The target is a ferrous iron transporter FeoA-like domain-containing protein from Verrucomicrobiota.

Target sequence: MSPQPDLPTTLRKAQIGENLQLLQLDGEPAFCQRLREMGLCESVCLRKVSDGACLICLVRGVRLALSRRLADKIIVTSHSTNGAV

Starting antibody Fv, numbered sequentially along each chain: VH: EVQLQESGPSLVKPSQTLSLTCSVTGDSVTNDSWSWIRKFPGNKLEYMGYIDYGGGIYYHPSLKSRISITRDTSKNQYYLQLNSVTTEDTATYYCASLQTAVWGAGTTVTVSS VL: DIVLTQSPATLSVTPGDSVSLSCRASQSIRYYLHWYQQKSHESPRLLIKYVNLLQSGIPSRFSGSGSGTDFTLSINSVETEDFGMYFCQQSKTKPYTFGGGTKLEIK

Co-folded model of the target and the binder:
């Protein structure tokens, strides 16, 4: 089975441990603005840490707990380790 | 539910300024980025520019010298100004939300003597 | 500026046919490719963003594929409500640009 192209997915579907980049917030505008104020803004790098009762991600050294429903509205892509900072 | 409605003149004379208003309902204009897009006769679309949720501005380079996009948070509106129009600015003008990808119904503007 | 070339310009089909619409970019836009539909007397509607992410309320007969410079919008079993214009749009590099459109019409 050939690997799929590196296409965007949701944070909910991303693999645990994967380094990710936030492409877009797909929720209600007012709610998305609150997420940006918390550090979940476009282009930010994050790592998915766990996917239990709530999804835990690491953003700029801070652990954030997100509902699975919210994670379905966060569009992400794989963050390249080559040349990454 | 976010809704957008364009308003303004349907006819503008060459060399005048085209001024359009987009009225936003269902959300605050400060919660999104808002764009202007136009569709020329012949179905060609041009992304003219946007104003982001922080008030930052982007203009298409070919329009930069004569375009202005502004917003009024108290009226929940944003605006397009296009100076020194010619017949080649005849188009249907749309306002649109970048976040939700909702577009207004569009307003047709004809530039003619 | 990144030029998006859509083909064919017009596609005439019978309801029930499956079709593919092409969008080619003049340089790589990776996955920053989006598809819009515009029916007569309506404003454009976003169908798919980032190549293959189907928007809420869009029928599952629509799908997208591709990467880099070559992209495809597929409609499995075209319905009468699907006739209209289809545009691709890129958001990789400013100025953001649209393709010239494909008109899907009844045969």
């Amino acid at each position: 089975m050939s690997p799929q192209p590196d296409l965007p997915t949701t944070l909910r579907k991303a693999q645990i441990g994967e380094n990710l980049q936030l492409l877009q917030l797909d929720g209600e505008p007012a709610f998305c603005q609150r997420l940006r104020e918390m550090g979940l803004c476009e282009s930010v790098c994050l790592r998915k840490v766990s996917d239990g009762a709530c999804l835990i991600c690491l953003v700029r050294g801070v652990r954030l707990a997100l509902s699975r429903r919210l994670a379905d509205k966060i569009i992400v892509t794989s963050h390249s380790t080559n040349g990454a900072v | 539910e976010v809704q957008l409605q364009e308003s303004g003149p349907s006819l503008v004379k060459p060399s005048q300024t085209l001024s359009l208003t987009c009225s936003v309902t269902g959300d605050s204009v400060t919660n999104d980025s808002w764009s202007w897009i136009r569709k020329f006769p012949g179905n060609k679309l041009e992304y003219m520019g946007y104003i982001d949720y922080g008030g930052g501005i982007y203009y298409h380079p070919s329009l930069k010298s004569r375009i202005s996009i502004t917003r009024d948070t108290s009226k929940n509106q944003y605006y397009l100004q296009l100076n020194s129009v010619t017949t080649e600015d005849t188009a249907t003008y749309y306002c649109a939300s970048l976040q939700t990808a909702v577009w207004g119904a569009g307003t047709t503007v004809t530039v003619s003597s | 500026d990144i030029v998006l070339t859509q083909s064919p310009a017009t596609l005439s089909v019978t309801p029930g046919d499956s079709v593919s619409l092409s969008c080619r970019a003049s340089q790589s836009i990776r996955y920053y490719l989006h598809w819009y539909q515009q029916k007569s007397h309506e404003s454009p509607r976003l169908l798919i963003k980032y190549v293959n992410l189907l928007q809420s309320g869009i029928p599952s007969r629509f799908s997208g594929s591709g990467s880099g410079t070559d992209f495809t919008l597929s409609i499995n079993s075209v319905e009468t409500e699907d006739f209209g214009m289809y545009f691709c749009q890129q958001s990789k590099t400013k100025p953001y640009t649209f393709g010239g459109g494909t008109k899907l019409e009844i045969k």

All structures and binding outcomes here are computed, and none has been measured.

## Design 1: light-chain Y50V

Valine replaces a CDR-L2 tyrosine that rests against target P8, L23 and Q24. Computed binding goes down from the starting design, which remains the baseline. The complex is no longer modelled reliably, perhaps because valine cannot cover the surface that the ring spans.

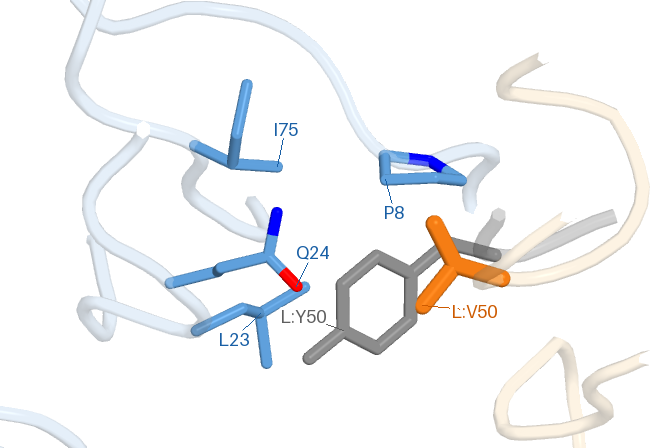
Light-chain Y50V, with the old side chain gray, the new one orange and target P8, L23, Q24 and I75 blue. Each close-up shows one of several predicted models, with close polar atoms joined by dashes; the text goes by what most predictions agree on, which may be fewer bonds.

## Design 2: heavy-chain Y53Q/L98V

Heavy-chain Y53 in CDR-H2 lies against target Q33 and R36, while L98 in CDR-H3 grazes target Q24. The pair comes out behind in the prediction. No dependable binding mode emerges, and neither replacement can be singled out.

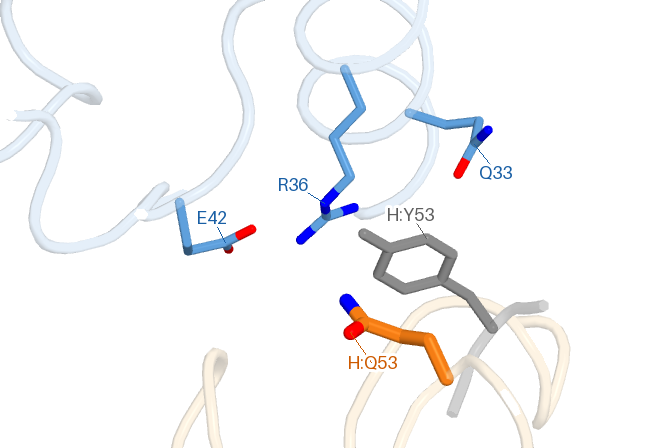
Heavy-chain Y53Q beside target Q33, R36 and E42.

## Design 3: heavy-chain T100M/light-chain K49N

Heavy-chain T100 in CDR-H3 touches target P29. Light-chain K49, a framework residue, hydrogen-bonds to target Q24 and forms a salt bridge with D26. Replacing both lowers computed binding and leaves the antibody's placement uncertain. Losing the lysine's charge could be responsible, as could the bulk of methionine.

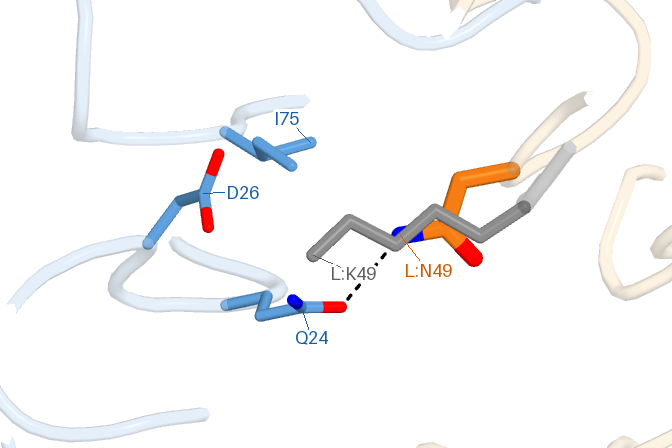
Light-chain K49N with target Q24, D26 and I75.

## Design 4: heavy-chain Q99Y/light-chain V51I

Heavy-chain Q99 in CDR-H3 hydrogen-bonds to target R36 and the L25 backbone, and contacts P29 and C32. Light-chain V51 in CDR-L2 meets target L7. The prediction puts this design behind the baseline, with no trustworthy structure. Tyrosine probably cannot reproduce glutamine's bonding geometry, although the isoleucine may contribute.

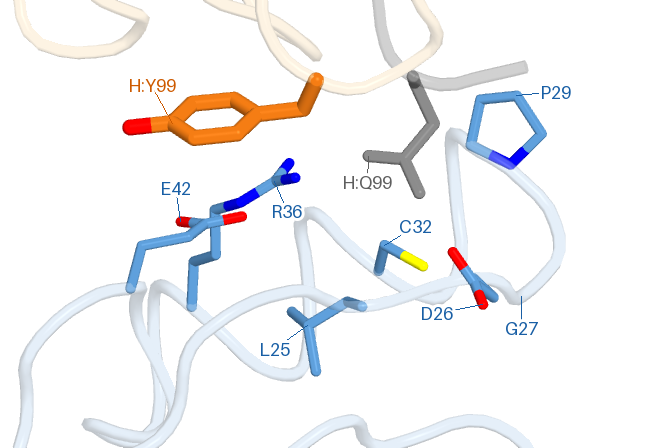
Heavy-chain Q99Y among target residues including L25, P29, C32 and R36.

## Design 5: light-chain N52H/S91D

Light-chain N52 in CDR-L2 only brushes target L7 and P8, and S91 in CDR-L3 makes no lasting contact. Computed binding goes up, and both replacements enter the baseline.

The histidine sits against target L7 and hydrogen-bonds to the P8 backbone, while the aspartate stays unengaged. Heavy-chain V2 now meets target P29, and heavy-chain D27 bonds to the target's A30 backbone, though it also nears the similarly charged E28. Histidine's larger, polar ring plausibly suits this loop, but its effect is not isolated.

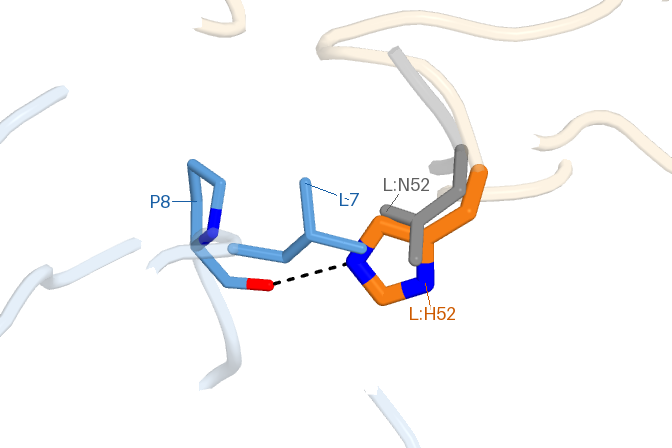
Light-chain N52H beside target L7 and P8.

## Design 6: light-chain K49S/Q55Y

Light-chain K49 engages target Q24, D26 and I75, while Q55 in CDR-L2 scarcely reaches D26. With both replaced, computed binding goes down. Neither new residue holds a target contact, although light-chain Y31 gains a hydrogen bond to target T77. The lost salt bridge is a likely cause, though the tyrosine may share the blame.

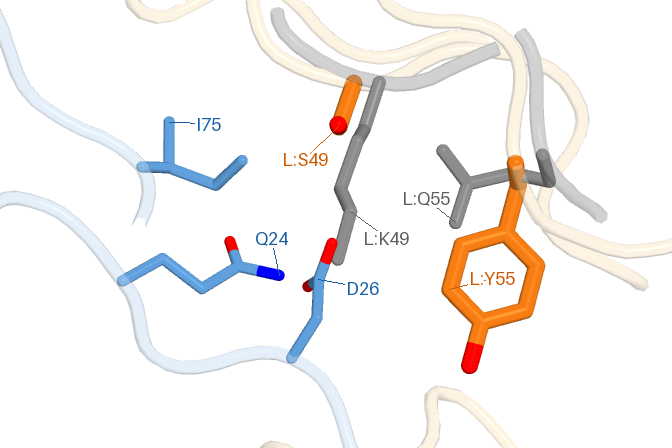
Light-chain K49S/Q55Y with target Q24, D26 and I75.

## Design 7: light-chain Y96W

Tryptophan replaces a CDR-L3 tyrosine that has no persistent contact with the target. The design comes out ahead in the prediction and becomes the baseline. Tryptophan makes no such contact either, so the contacts leave the gain unexplained.

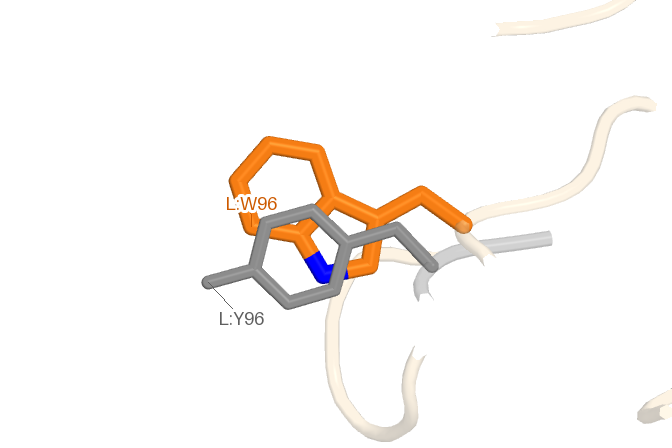
Light-chain Y96W, with no target residue near enough to draw.

## Design 8: heavy-chain D32F

A CDR-H1 aspartate touching target P29 becomes phenylalanine. Predicted binding falls. The ring still meets P29, but heavy-chain N31 loses its packing against target Q33, and heavy-chain Q99 against target P29 and C32. The added bulk appears to disturb its neighbours.

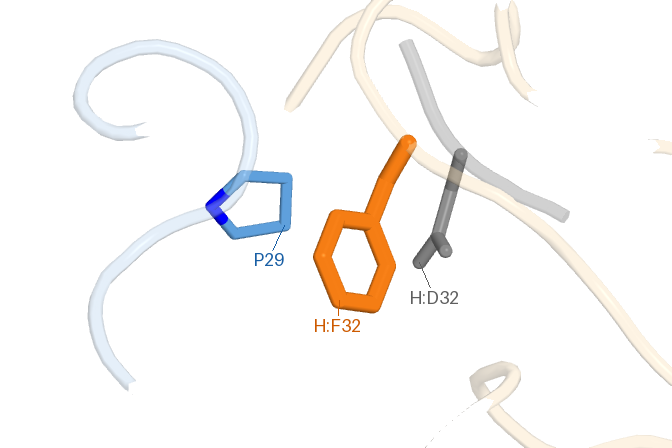
Heavy-chain D32F beside target P29.

## Design 9: heavy-chain T100I

Isoleucine replaces the threonine lying against target E28 and P29. Computed binding goes down sharply. The new side chain keeps only P29, while heavy-chain Q99 loses its hydrogen bond to the target's L25 backbone and its contact with P29. A larger, nonpolar residue may shift CDR-H3, which would also fit the methionine result in design 3.

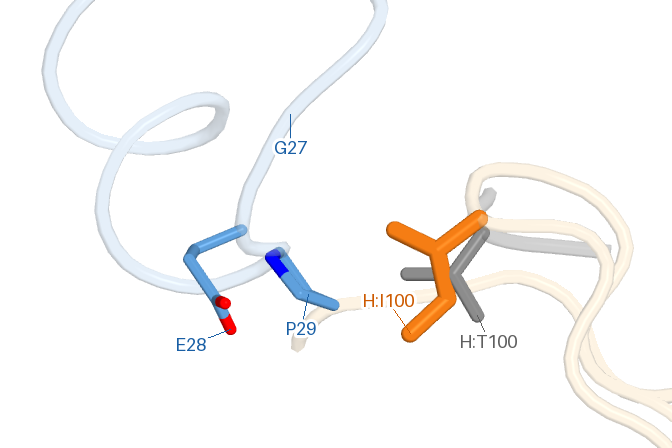
Heavy-chain T100I with target G27, E28 and P29.

## Design 10: light-chain Q55D

The glutamine that skims target D26 becomes aspartate. The prediction favors this design, which is carried forward as the baseline. The new carboxylate lies near the equally negative D26, heavy-chain E1 approaches target E28, and light-chain K49 lets go of target Q24. These changes would ordinarily be unfavorable and do not account for the gain.

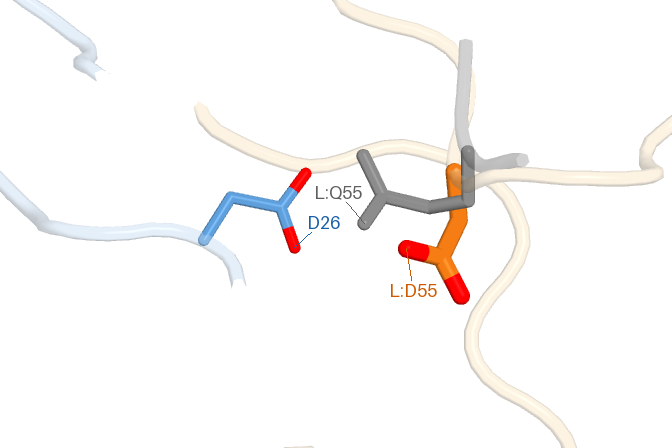
Light-chain Q55D beside target D26.

## Design 11: heavy-chain D32F

Heavy-chain D32, still touching target P29, is replaced by phenylalanine in the updated baseline. The design comes out far behind in the prediction. Contact with P29 persists and heavy-chain Y53 gains packing against target R36. However, heavy-chain V2 loses a backbone hydrogen bond to target E28, and heavy-chain N31 again parts from target Q33. Both backgrounds suggest too little room for a ring.

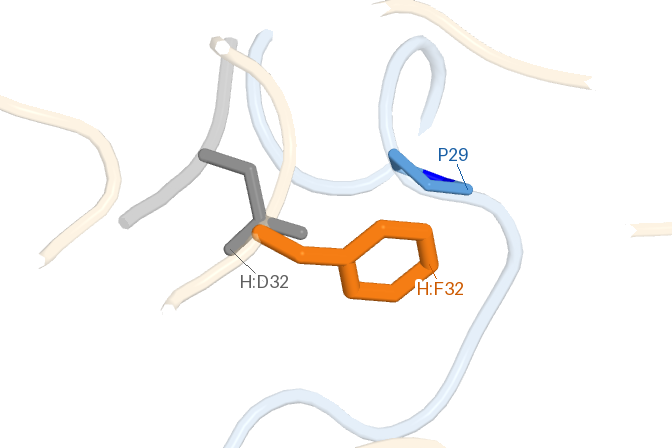
Heavy-chain D32F with target P29.

## Design 12: light-chain Y50R

Arginine replaces the tyrosine, which now contacts target P8, L23, Q24 and I75 and hydrogen-bonds to Q24. Computed binding drops steeply, and no convincing complex is found. A flexible, charged side chain probably suits this largely nonpolar patch poorly.

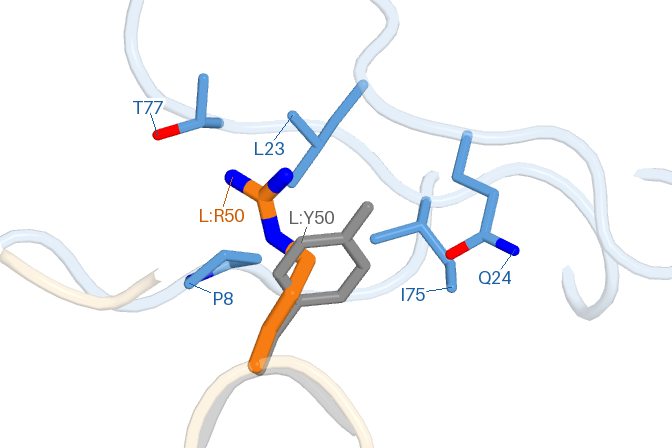
Light-chain Y50R laid onto the baseline pose, with target P8, L23, Q24, I75 and T77.

## Design 13: light-chain Y50M

Methionine takes the same tyrosine's place against target P8, L23, Q24 and I75. In the prediction it trails the baseline by a wide margin. Its binding mode is unresolved, but the result suggests that hydrophobicity alone cannot substitute for a flat ring able to hydrogen-bond.

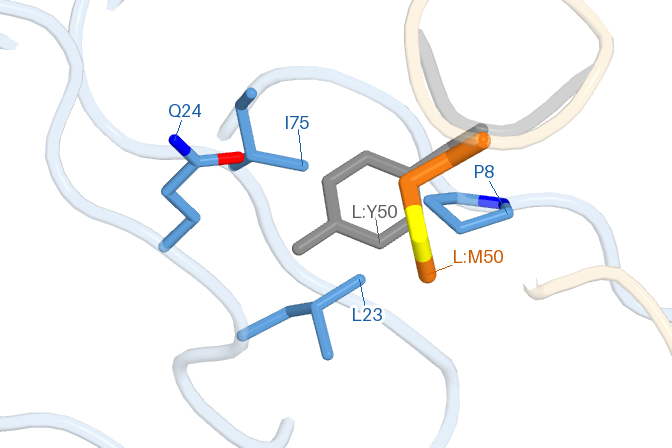
Light-chain Y50M laid onto the baseline pose, with target P8, L23, Q24 and I75.

## Design 14: heavy-chain Y53R

Arginine replaces a tyrosine that by now only grazes target Q33 and R36. Computed binding goes up, giving a new baseline. The arginine lies against both helix residues and hydrogen-bonds to Q33. Its reach and polar tip seem to outweigh the nearby positive charge of R36. The shorter glutamine of design 2 may lack that reach, although it is not tested alone.

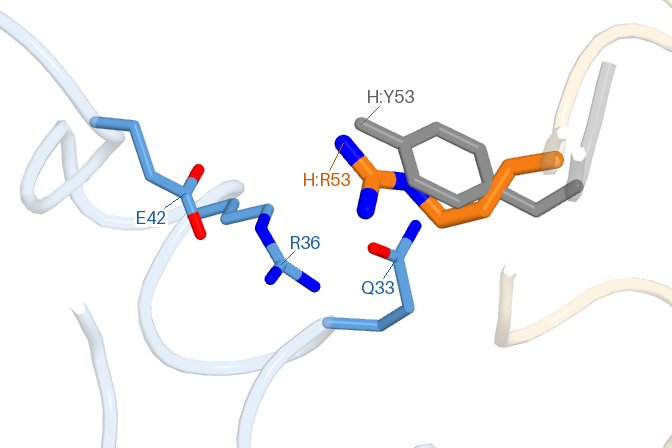
Heavy-chain Y53R with target Q33, R36 and E42.

## Design 15: light-chain Y31F

This replacement removes the hydroxyl from a CDR-L1 tyrosine touching target P8, L23 and T77. Predicted binding is essentially unchanged, and the baseline keeps tyrosine. Phenylalanine retains P8 and L23 but not T77, suggesting that the hydroxyl and the T77 contact add little.

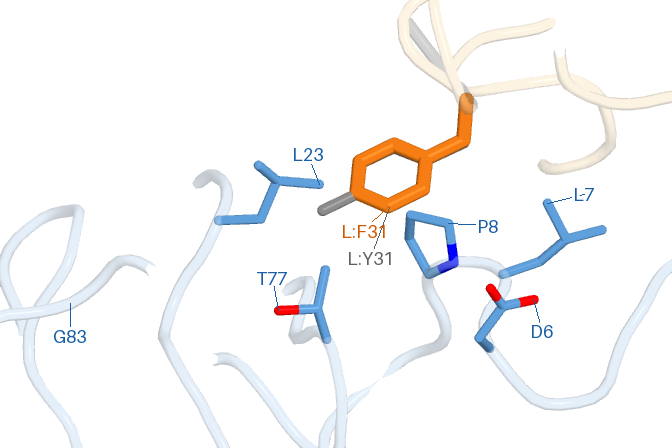
Light-chain Y31F among target residues including P8, L23 and T77.

## Design 16: light-chain Y50D

Aspartate replaces the tyrosine covering target P8, L23, Q24 and I75. The loss in computed binding is large, and the antibody cannot be placed with confidence. A short, charged side chain would probably leave the patch uncovered and be costly to bury.

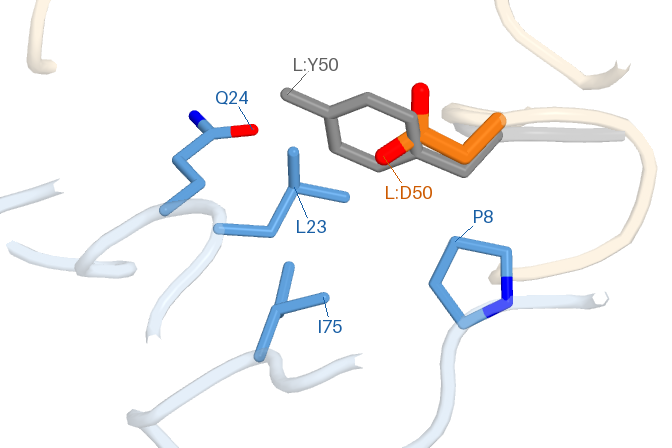
Light-chain Y50D laid onto the baseline pose, with target P8, L23, Q24 and I75.

## What the predictions favor

Design 14 is the best overall, combining heavy-chain Y53R with light-chain N52H/Q55D/S91D/Y96W. It comes out far ahead of the start in the prediction, with a confidently modelled interface.

Final design: VH: EVQLQESGPSLVKPSQTLSLTCSVTGDSVTNDSWSWIRKFPGNKLEYMGYIDRGGGIYYHPSLKSRISITRDTSKNQYYLQLNSVTTEDTATYYCASLQTAVWGAGTTVTVSS VL: DIVLTQSPATLSVTPGDSVSLSCRASQSIRYYLHWYQQKSHESPRLLIKYVHLLDSGIPSRFSGSGSGTDFTLSINSVETEDFGMYFCQQDKTKPWTFGGGTKLEIK

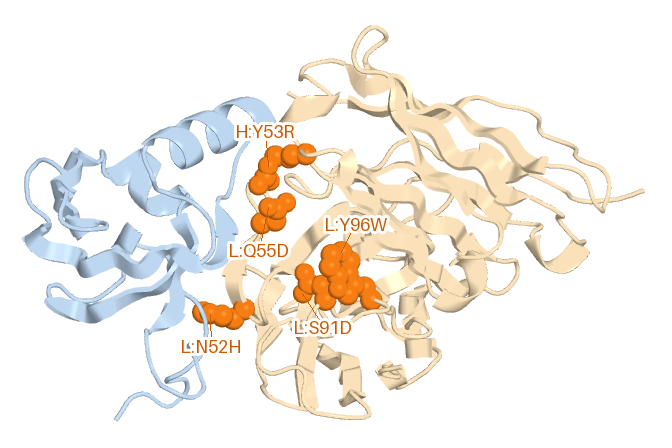
The final complex, with the target pale blue, the binder pale orange and side chains that differ from the start as orange spheres.

On the light chain, the predictions favor aromatic cover for the target patch around P8, L23 and I75. Light-chain Y50 outperforms valine, arginine, methionine and aspartate, whereas position 31 accepts tyrosine or phenylalanine. Paired replacements give more tentative support to light-chain H52 beside target L7 and P8, and to a positive light-chain K49 opposite target D26. Light-chain D55 and W96 are favored for reasons the contacts do not reveal.

On the heavy chain, the predictions favor a long hydrogen-bond donor, R53, facing target Q33, and probably Q99 bridging target R36 and the L25 backbone. Around target P29 they favor the compact, polar heavy-chain D32 and T100. Larger hydrophobic side chains are best avoided at these two positions, where they can keep their own contact with P29 while neighbouring residues lose contacts with the target.